The target, a MarR family winged helix-turn-helix transcriptional regulator from Actinomycetes: MNLSELRRLGRALSNAALASMHNAVDNSLTGTEIAILDCVRVQNGLTVGEIARRSGFAQSRVSNVVADLAARGLLTLAVDPGDRRRSLVSRTAAVDAVLADSSSLDAAPTLQSLFDGASDDDTTRLIAALEEAARVIEPHAEAYRRSTGGRTAR

The starting design, a 74-residue minibinder: SKVLEELRAYREEQGGKVNLSDSELKQIADIIENYGEDELEEALDAVKFYLKLIKNVSKNADDIVAYLREKYGQ

Predicted complex (target, then binder):
């Protein structure tokens, strides 16, 4: 496997996860919207810049998505008392209902969909390999915890 | 987003041949917007996976992928 193939694999896994979350959680939300809501679900009071660093999306994209989600009643914005030029983003109770199952979603169906005709044994081996890779990488991947994985950030 | 508006216009121009909901068009736009301009084929592969995941209409999948390749290709 060369570096280009490695990058494409990471992007494919990330997109599969985002599309599957969109399809399984709430079809009215995009994968990016769900990923941003999950950042705020984990921690209220983040700025747009902090959400962008954690999610791996561009700040302008996060700003637009946050504004749309706020208009839909999923997020609230409050002026930062320490800096009136920025807003703190918090979830509403509606987010908890929408995302209640997202953190427990099983990746196996998504991984099976990547490989038409994959056996259950092949899927099990793939999941085990990905879990092992995650255990090796996690101590070195502070940026991974701040992102939705497999993103465009270099 | 501009991509979403272009997809809505494309659906309108097709006079009902594109059977994708506004929510599904939003997800396609979301995918495209997560890729750079030099990553078009990767973005189209991601769109194809999404269309397969939602039990795609094969005609819709071929048509919208062809549209996106023409619109954002060189």
């Amino acid at each position: 496997m060369n570096l280009s193939e490695l990058r494409r694999l990471g992007r494919a896994l990330s997109n599969a996860a985002l599309a599957s979350m969109h399809n399984a959680v709430d079809n009215s939300l995009t994968g990016t919207e769900i990923a941003i809501l999950d950042c705020v679900r984990v921690q209220n009071g983040l700025t747009v810049g902090e959400i962008a660093r954690r999610s791996g999306f561009a700040q302008s994209r996060v700003s637009n998505v946050v504004a749309d989600l706020a208009a839909r009643g999923l997020l609230t914005l409050a002026v930062d008392p320490g800096d009136r030029r920025r807003s703190l983003v918090s979830r509403t109770a509606a987010v908890d209902a929408v995302l209640a199952d997202s953190s427990s979603l099983d990746a196996a169906p998504t991984l099976q969909s990547l490989f038409d005709g994959a056996s259950d044994d092949d899927t099990t081996r793939l999941i085990a390999a990905l879990e092992e890779a995650a255990r090796v990488i996690e101590p070195h991947a502070e940026a991974y915890r701040r992102s939705t994985g497999g993103r465009t950030a270099r | 987003s501009k991509v979403l508006e272009e997809l809505r216009a494309y659906r309108e121009e097709q006079g009902g041949k594109v059977n994708l909901s506004d929510s599904e068009l939003k997800q396609i736009a979301d995918i495209i917007e997560n890729y750079g301009e030099d990553e078009l084929e990767e973005a189209l592969d991601a769109v194809k996976f999404y269309l397969k995941l939602i039990k795609n209409v094969s005609k819709n999948a071929d048509d919208i992928v062809a549209y996106l390749r023409e619109k954002y290709g060189q």

The site on the target was mostly helical. It ran from a basic patch (R7, R8, R11) across small side chains (A16, A19, S20) to H22 and N23, then through a loop to T30, G31 and T32. Target F57, R61, S113, L114 and D116 also contributed. The binder faced it with helices 2 and 3 and the loop between them. All structures and binding effects here were computed, not measured.

The first variant, K26Q in binder helix 2, was predicted to associate less readily than the starting design. The lysine had sat near target R72, so glutamine removed a possible repulsion, yet the variant could not be placed reliably on the target. The contacts did not explain the loss.

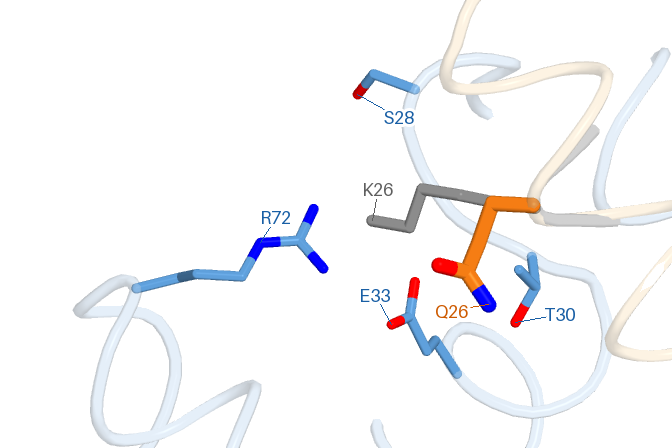
K26Q near target S28, T30, E33 and R72, with the old side chain gray, the new one orange and target residues blue. These views use one predicted model apiece and draw its polar contacts as dashes; the text goes by what most predictions agree on, which may be fewer bonds.

Predicted affinity was severely compromised by Y50L in helix 3. The tyrosine had rested against target A19 and H22 and hydrogen-bonded to the histidine. Leucine, shorter and unable to make that bond, gave no dependable complex.

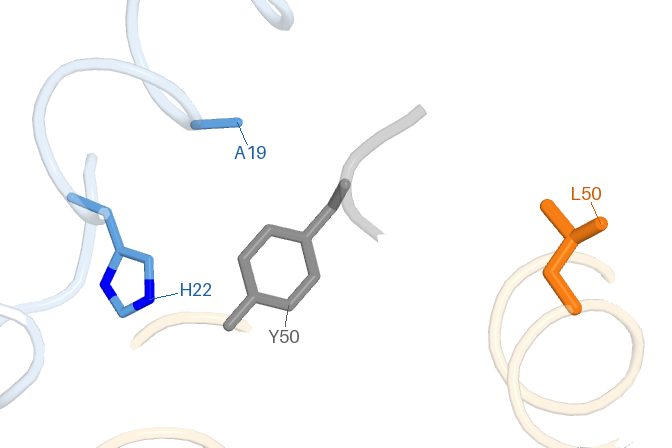
Y50L laid onto the earlier design's pose, beside target A19 and H22.

Against I54Q, also in helix 3, the starting design remained by far the better predicted binder. The isoleucine had only grazed target N23, so its interface contacts did not explain why glutamine left the binding mode uncertain.

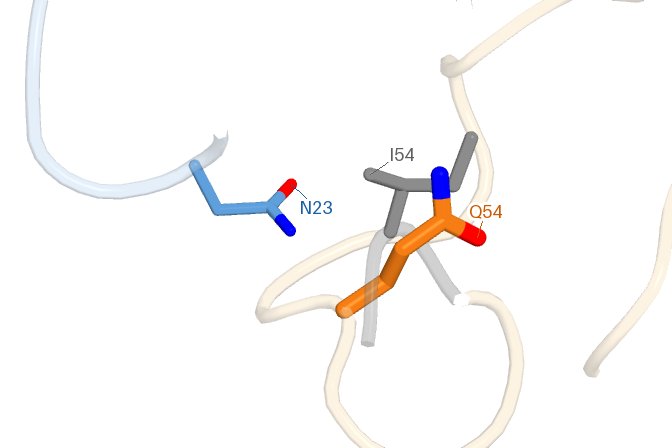
I54Q beside target N23.

Swapped into helix 2, N34R hardly altered modelled binding. Arginine kept the backbone hydrogen bond to target R11 and the contact with F57, but traded bonds to T32 and R61 for one to N15. Elsewhere, binder K52 gained packing against target D116, while binder D30 lost its backbone bond to target R61. The gains and losses may have cancelled, and the mutation was not kept.

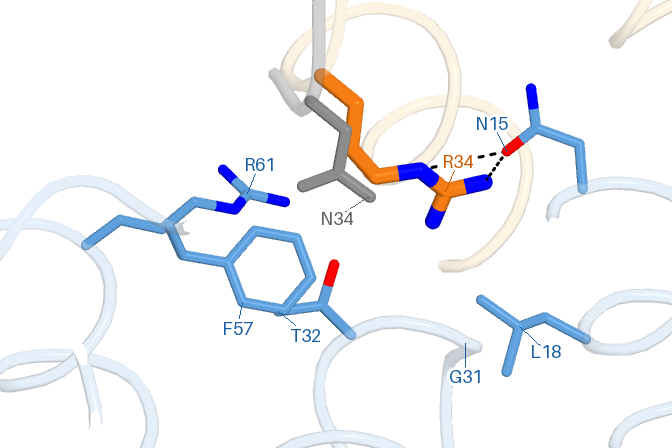
N34R among target N15, T32, F57 and R61.

With Y35Q in the binder's loop, the computed interaction was essentially undisturbed. Tyrosine had lain against target R11 and N15 and hydrogen-bonded to N15, whereas glutamine bonded to both. Other binder residues picked up contacts with target L18, A19 and T110, though the backbone bond to R61 went again. The ring seemed dispensable, but Y35 stayed.

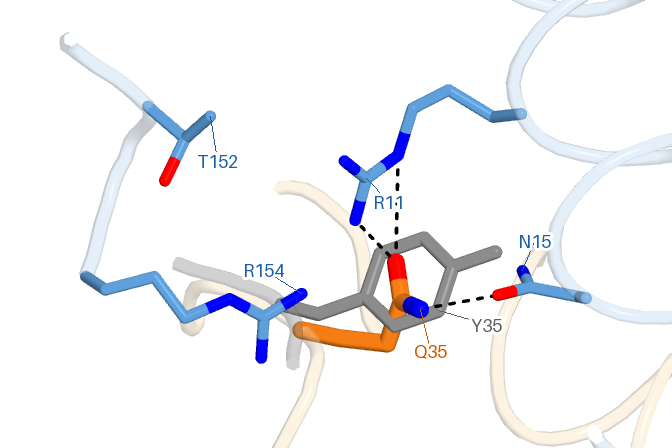
Y35Q with target R11, N15, T152 and R154.

I54R was a predicted improvement and became the best design so far. Arginine turned isoleucine's marginal contact with target N23 into a hydrogen bond. Since glutamine had fared so poorly here, polarity alone was apparently insufficient, and arginine's reach or charge may have mattered.

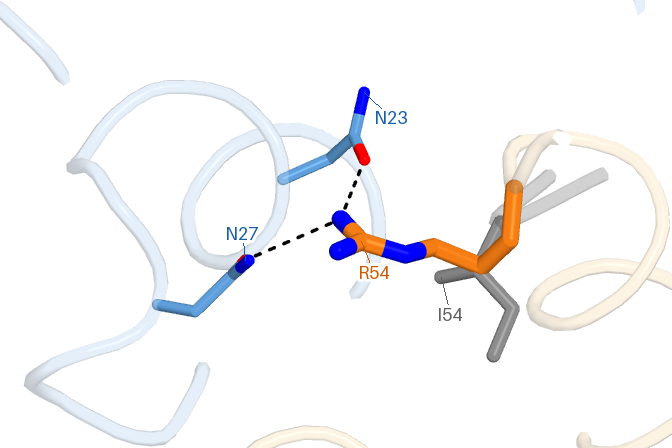
I54R beside target N23 and N27.

Adding E39W to the I54R design gave a variant expected to associate far less readily. This loop glutamate had formed salt bridges with target R7 and R11. Tryptophan yielded no reliable complex, plausibly because a bulky neutral ring cannot supply the countercharge those arginines favor.

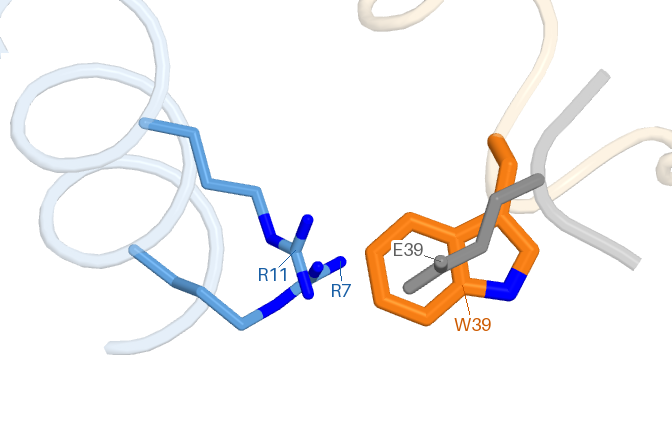
E39W with target R7 and R11.

Modelled affinity fell sharply with D30R in helix 2. The aspartate had hydrogen-bonded to target T30 and T32, including the T32 backbone, and formed a salt bridge with R61. No convincing bound arrangement emerged for arginine, which probably crowded this spot and repelled target R61.

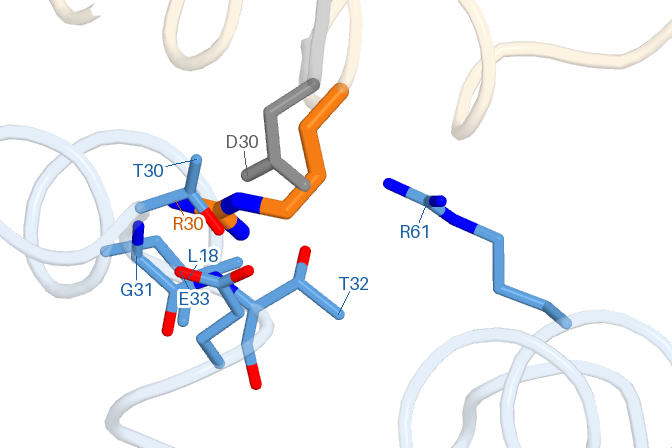
D30R laid onto the earlier design's pose, near target T30, G31, T32 and R61.

Y50F left the best design so far well ahead as a predicted binder. Phenylalanine retained the ring that had covered target A19 and H22, yet its complex was uncertain. Only the hydroxyl was missing, which, together with Y50L, suggested that the hydrogen bond to target H22 mattered.

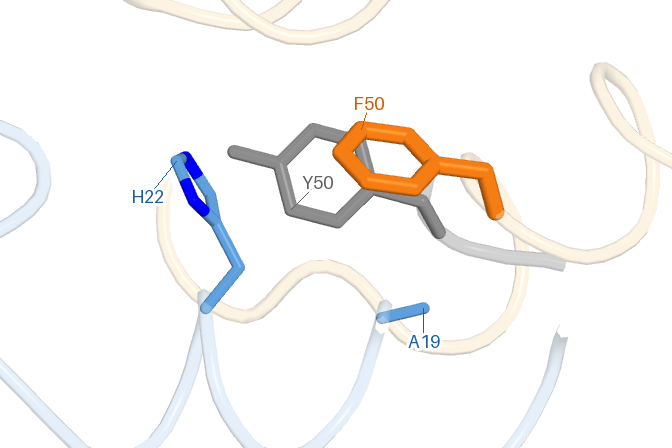
Y50F beside target A19 and H22.

Introduced into helix 2, Q27Y boosted predicted binding and was carried forward with I54R. Glutamine had touched target H22 and bonded to the G31 backbone. Tyrosine instead bonded to the backbone of target L18 and A19 and nestled against A19, H22, T30 and G31. Binder R54 also gained a salt bridge with target D26, while binder S23 and D30 gave up some contacts. The ring's fuller fit likely outweighed those losses.

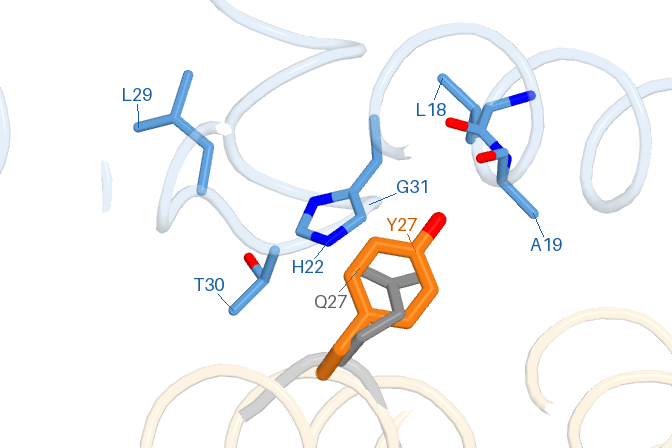
Q27Y among target L18, A19, H22, T30 and G31.

Y27S then badly undermined the computed interaction, leaving no trustworthy placement. Serine also has a hydroxyl, but was presumably too short to reach the backbone of target L18 and A19 or to fill the ring's space.

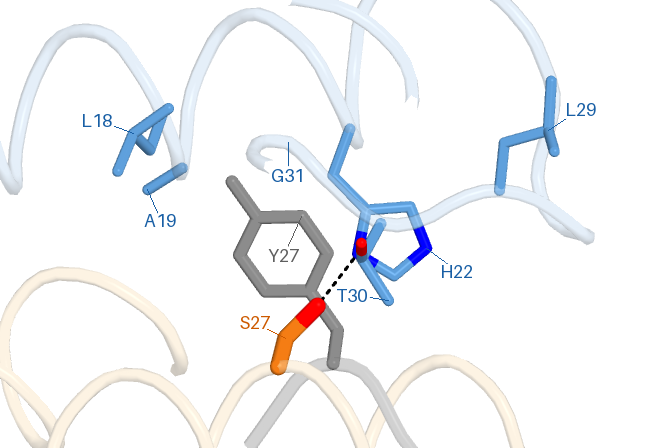
Y27S with target L18, A19, H22, T30 and G31.

Y35R brought no real change in predicted binding and was not kept. Tyrosine's contacts with target R11 and N15 vanished, and arginine found no lasting partner. Binder N34 lost its hold on target R11 and F57, while binder E42 gained a salt bridge to target R11. As with Y35Q, the position looked tolerant.

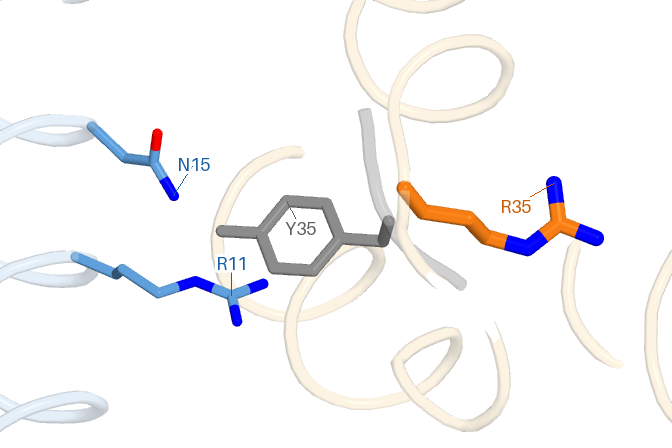
Y35R beside target R11 and N15.

The N34D variant was modelled as associating less readily than the best design so far. Aspartate stayed against target F57 and formed a salt bridge with R11, but lost asparagine's hydrogen bonds. N34R had shed those to target T32 and R61 without penalty, so the cost may have lain elsewhere: binder Y50 lost its bond to target H22, and binder A46 its contact with target N15.

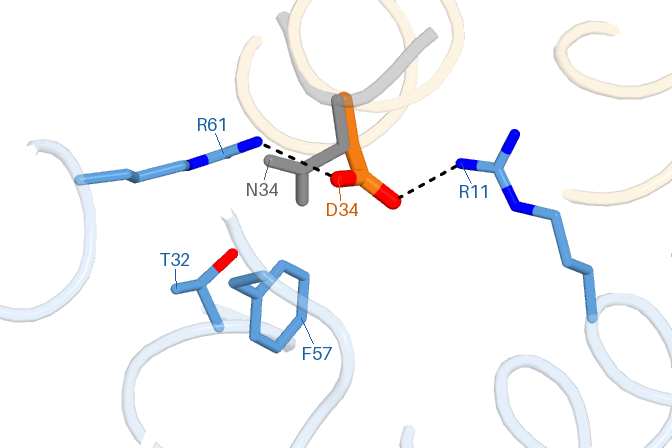
N34D among target R11, T32, F57 and R61.

Expected affinity was heavily compromised by F49E in helix 3, with no well-defined complex. The phenylalanine had covered target A16, A19, S113 and L114. Burying a carboxylate on that largely nonpolar patch would probably strip away its water with little in return.

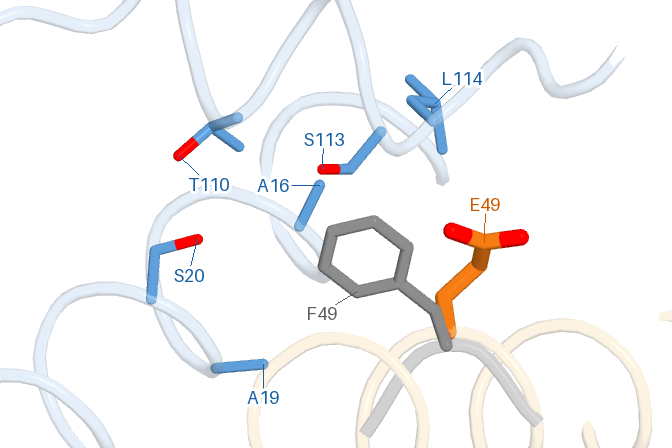
F49E laid onto the earlier design's pose, near target A16, A19, S113 and L114.

D30Y was far outperformed in predicted binding by the best design so far. Tyrosine leaned on target G31 and F57 but gave up aspartate's hydrogen bonds to G31 and T32 and its salt bridge with R61. Binder Y27 and N34 lost contacts too, suggesting that the extra bulk disturbed its neighbors.

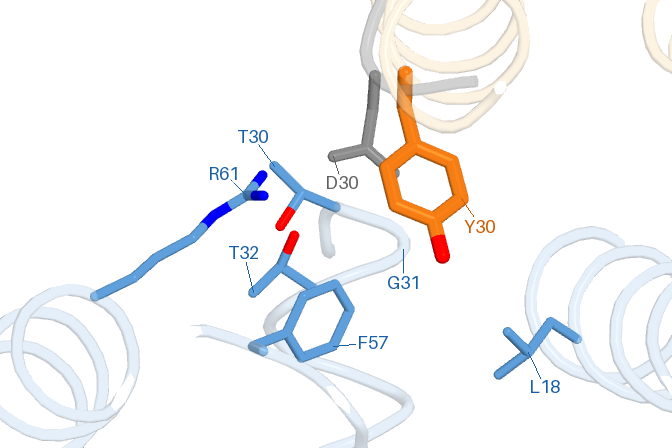
D30Y among target T30, G31, T32, F57 and R61.

Placed at the same position, D30M also greatly impaired modelled binding, and the complex was left unresolved. Methionine is flexible and uncharged, so the common problem in these replacements was probably the missing carboxylate, which suits both target R61 and the backbone amides where a target helix begins at G31 and T32.

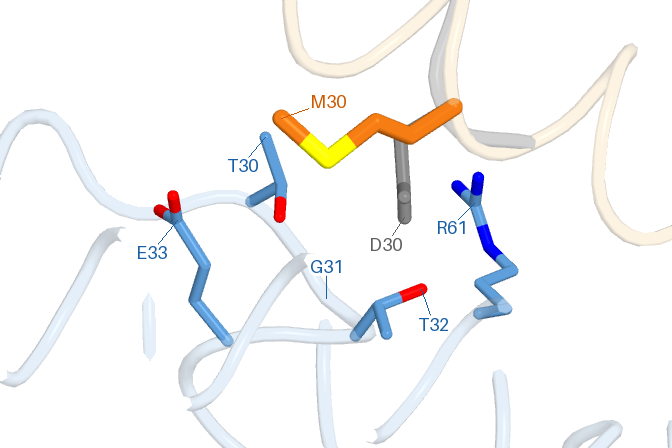
D30M laid onto the earlier design's pose, near target T30, G31, T32 and R61.

With E42D in helix 3, the predicted interaction was reinforced, and the mutation was kept. Glutamate had both packed against target R8 and formed a salt bridge with it, while aspartate retained just the bridge. A shorter side chain may lose less freedom on binding, but the contacts alone did not explain the gain.

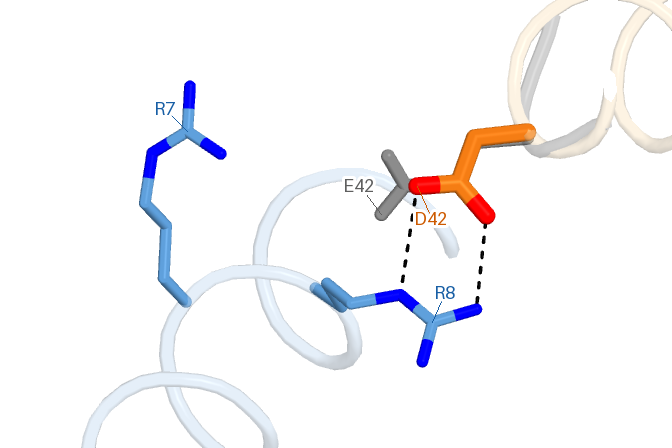
E42D beside target R7 and R8.

The best design overall was Q27Y/E42D/I54R, which had a confidently modelled interface and was predicted to bind far better than the start.

Its sequence: SKVLEELRAYREEQGGKVNLSDSELKYIADIIENYGEDELEDALDAVKFYLKLRKNVSKNADDIVAYLREKYGQ

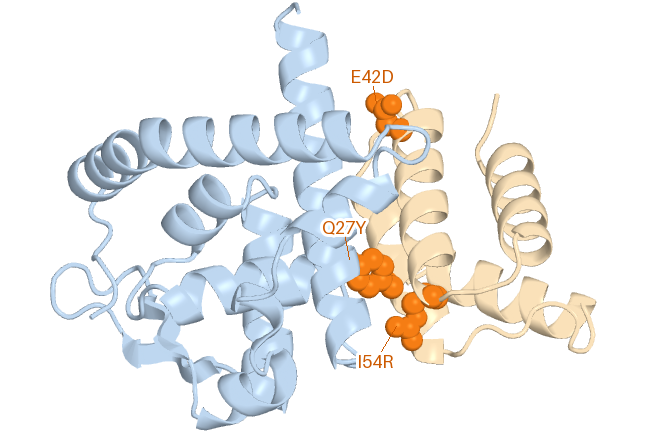
The final complex, with the target pale blue, the binder pale orange and the side chains changed by Q27Y/E42D/I54R as orange spheres.

For this target, the predictions favored an aromatic center flanked by matched charges. At the center, binder Y27 fitted among target A19, H22, T30 and G31 while bonding to backbone, binder F49 covered the patch around target A16 and L114, and binder Y50 offered its hydroxyl to target H22. Around them, the preferred binder residues were aspartate at 30 for target G31, T32 and R61, glutamate at 39 for target R7 and R11, aspartate at 42 for target R8, and arginine at 54 for target N23 and D26.

Binder position 35 tolerated glutamine or arginine, and 34 accepted arginine but not aspartate. The predictions argued against shrinking Y27 or Y50, even by a hydroxyl at 50, putting an acid at 49, removing the carboxylates at 30 or 39, or using glutamine at 26 or 54.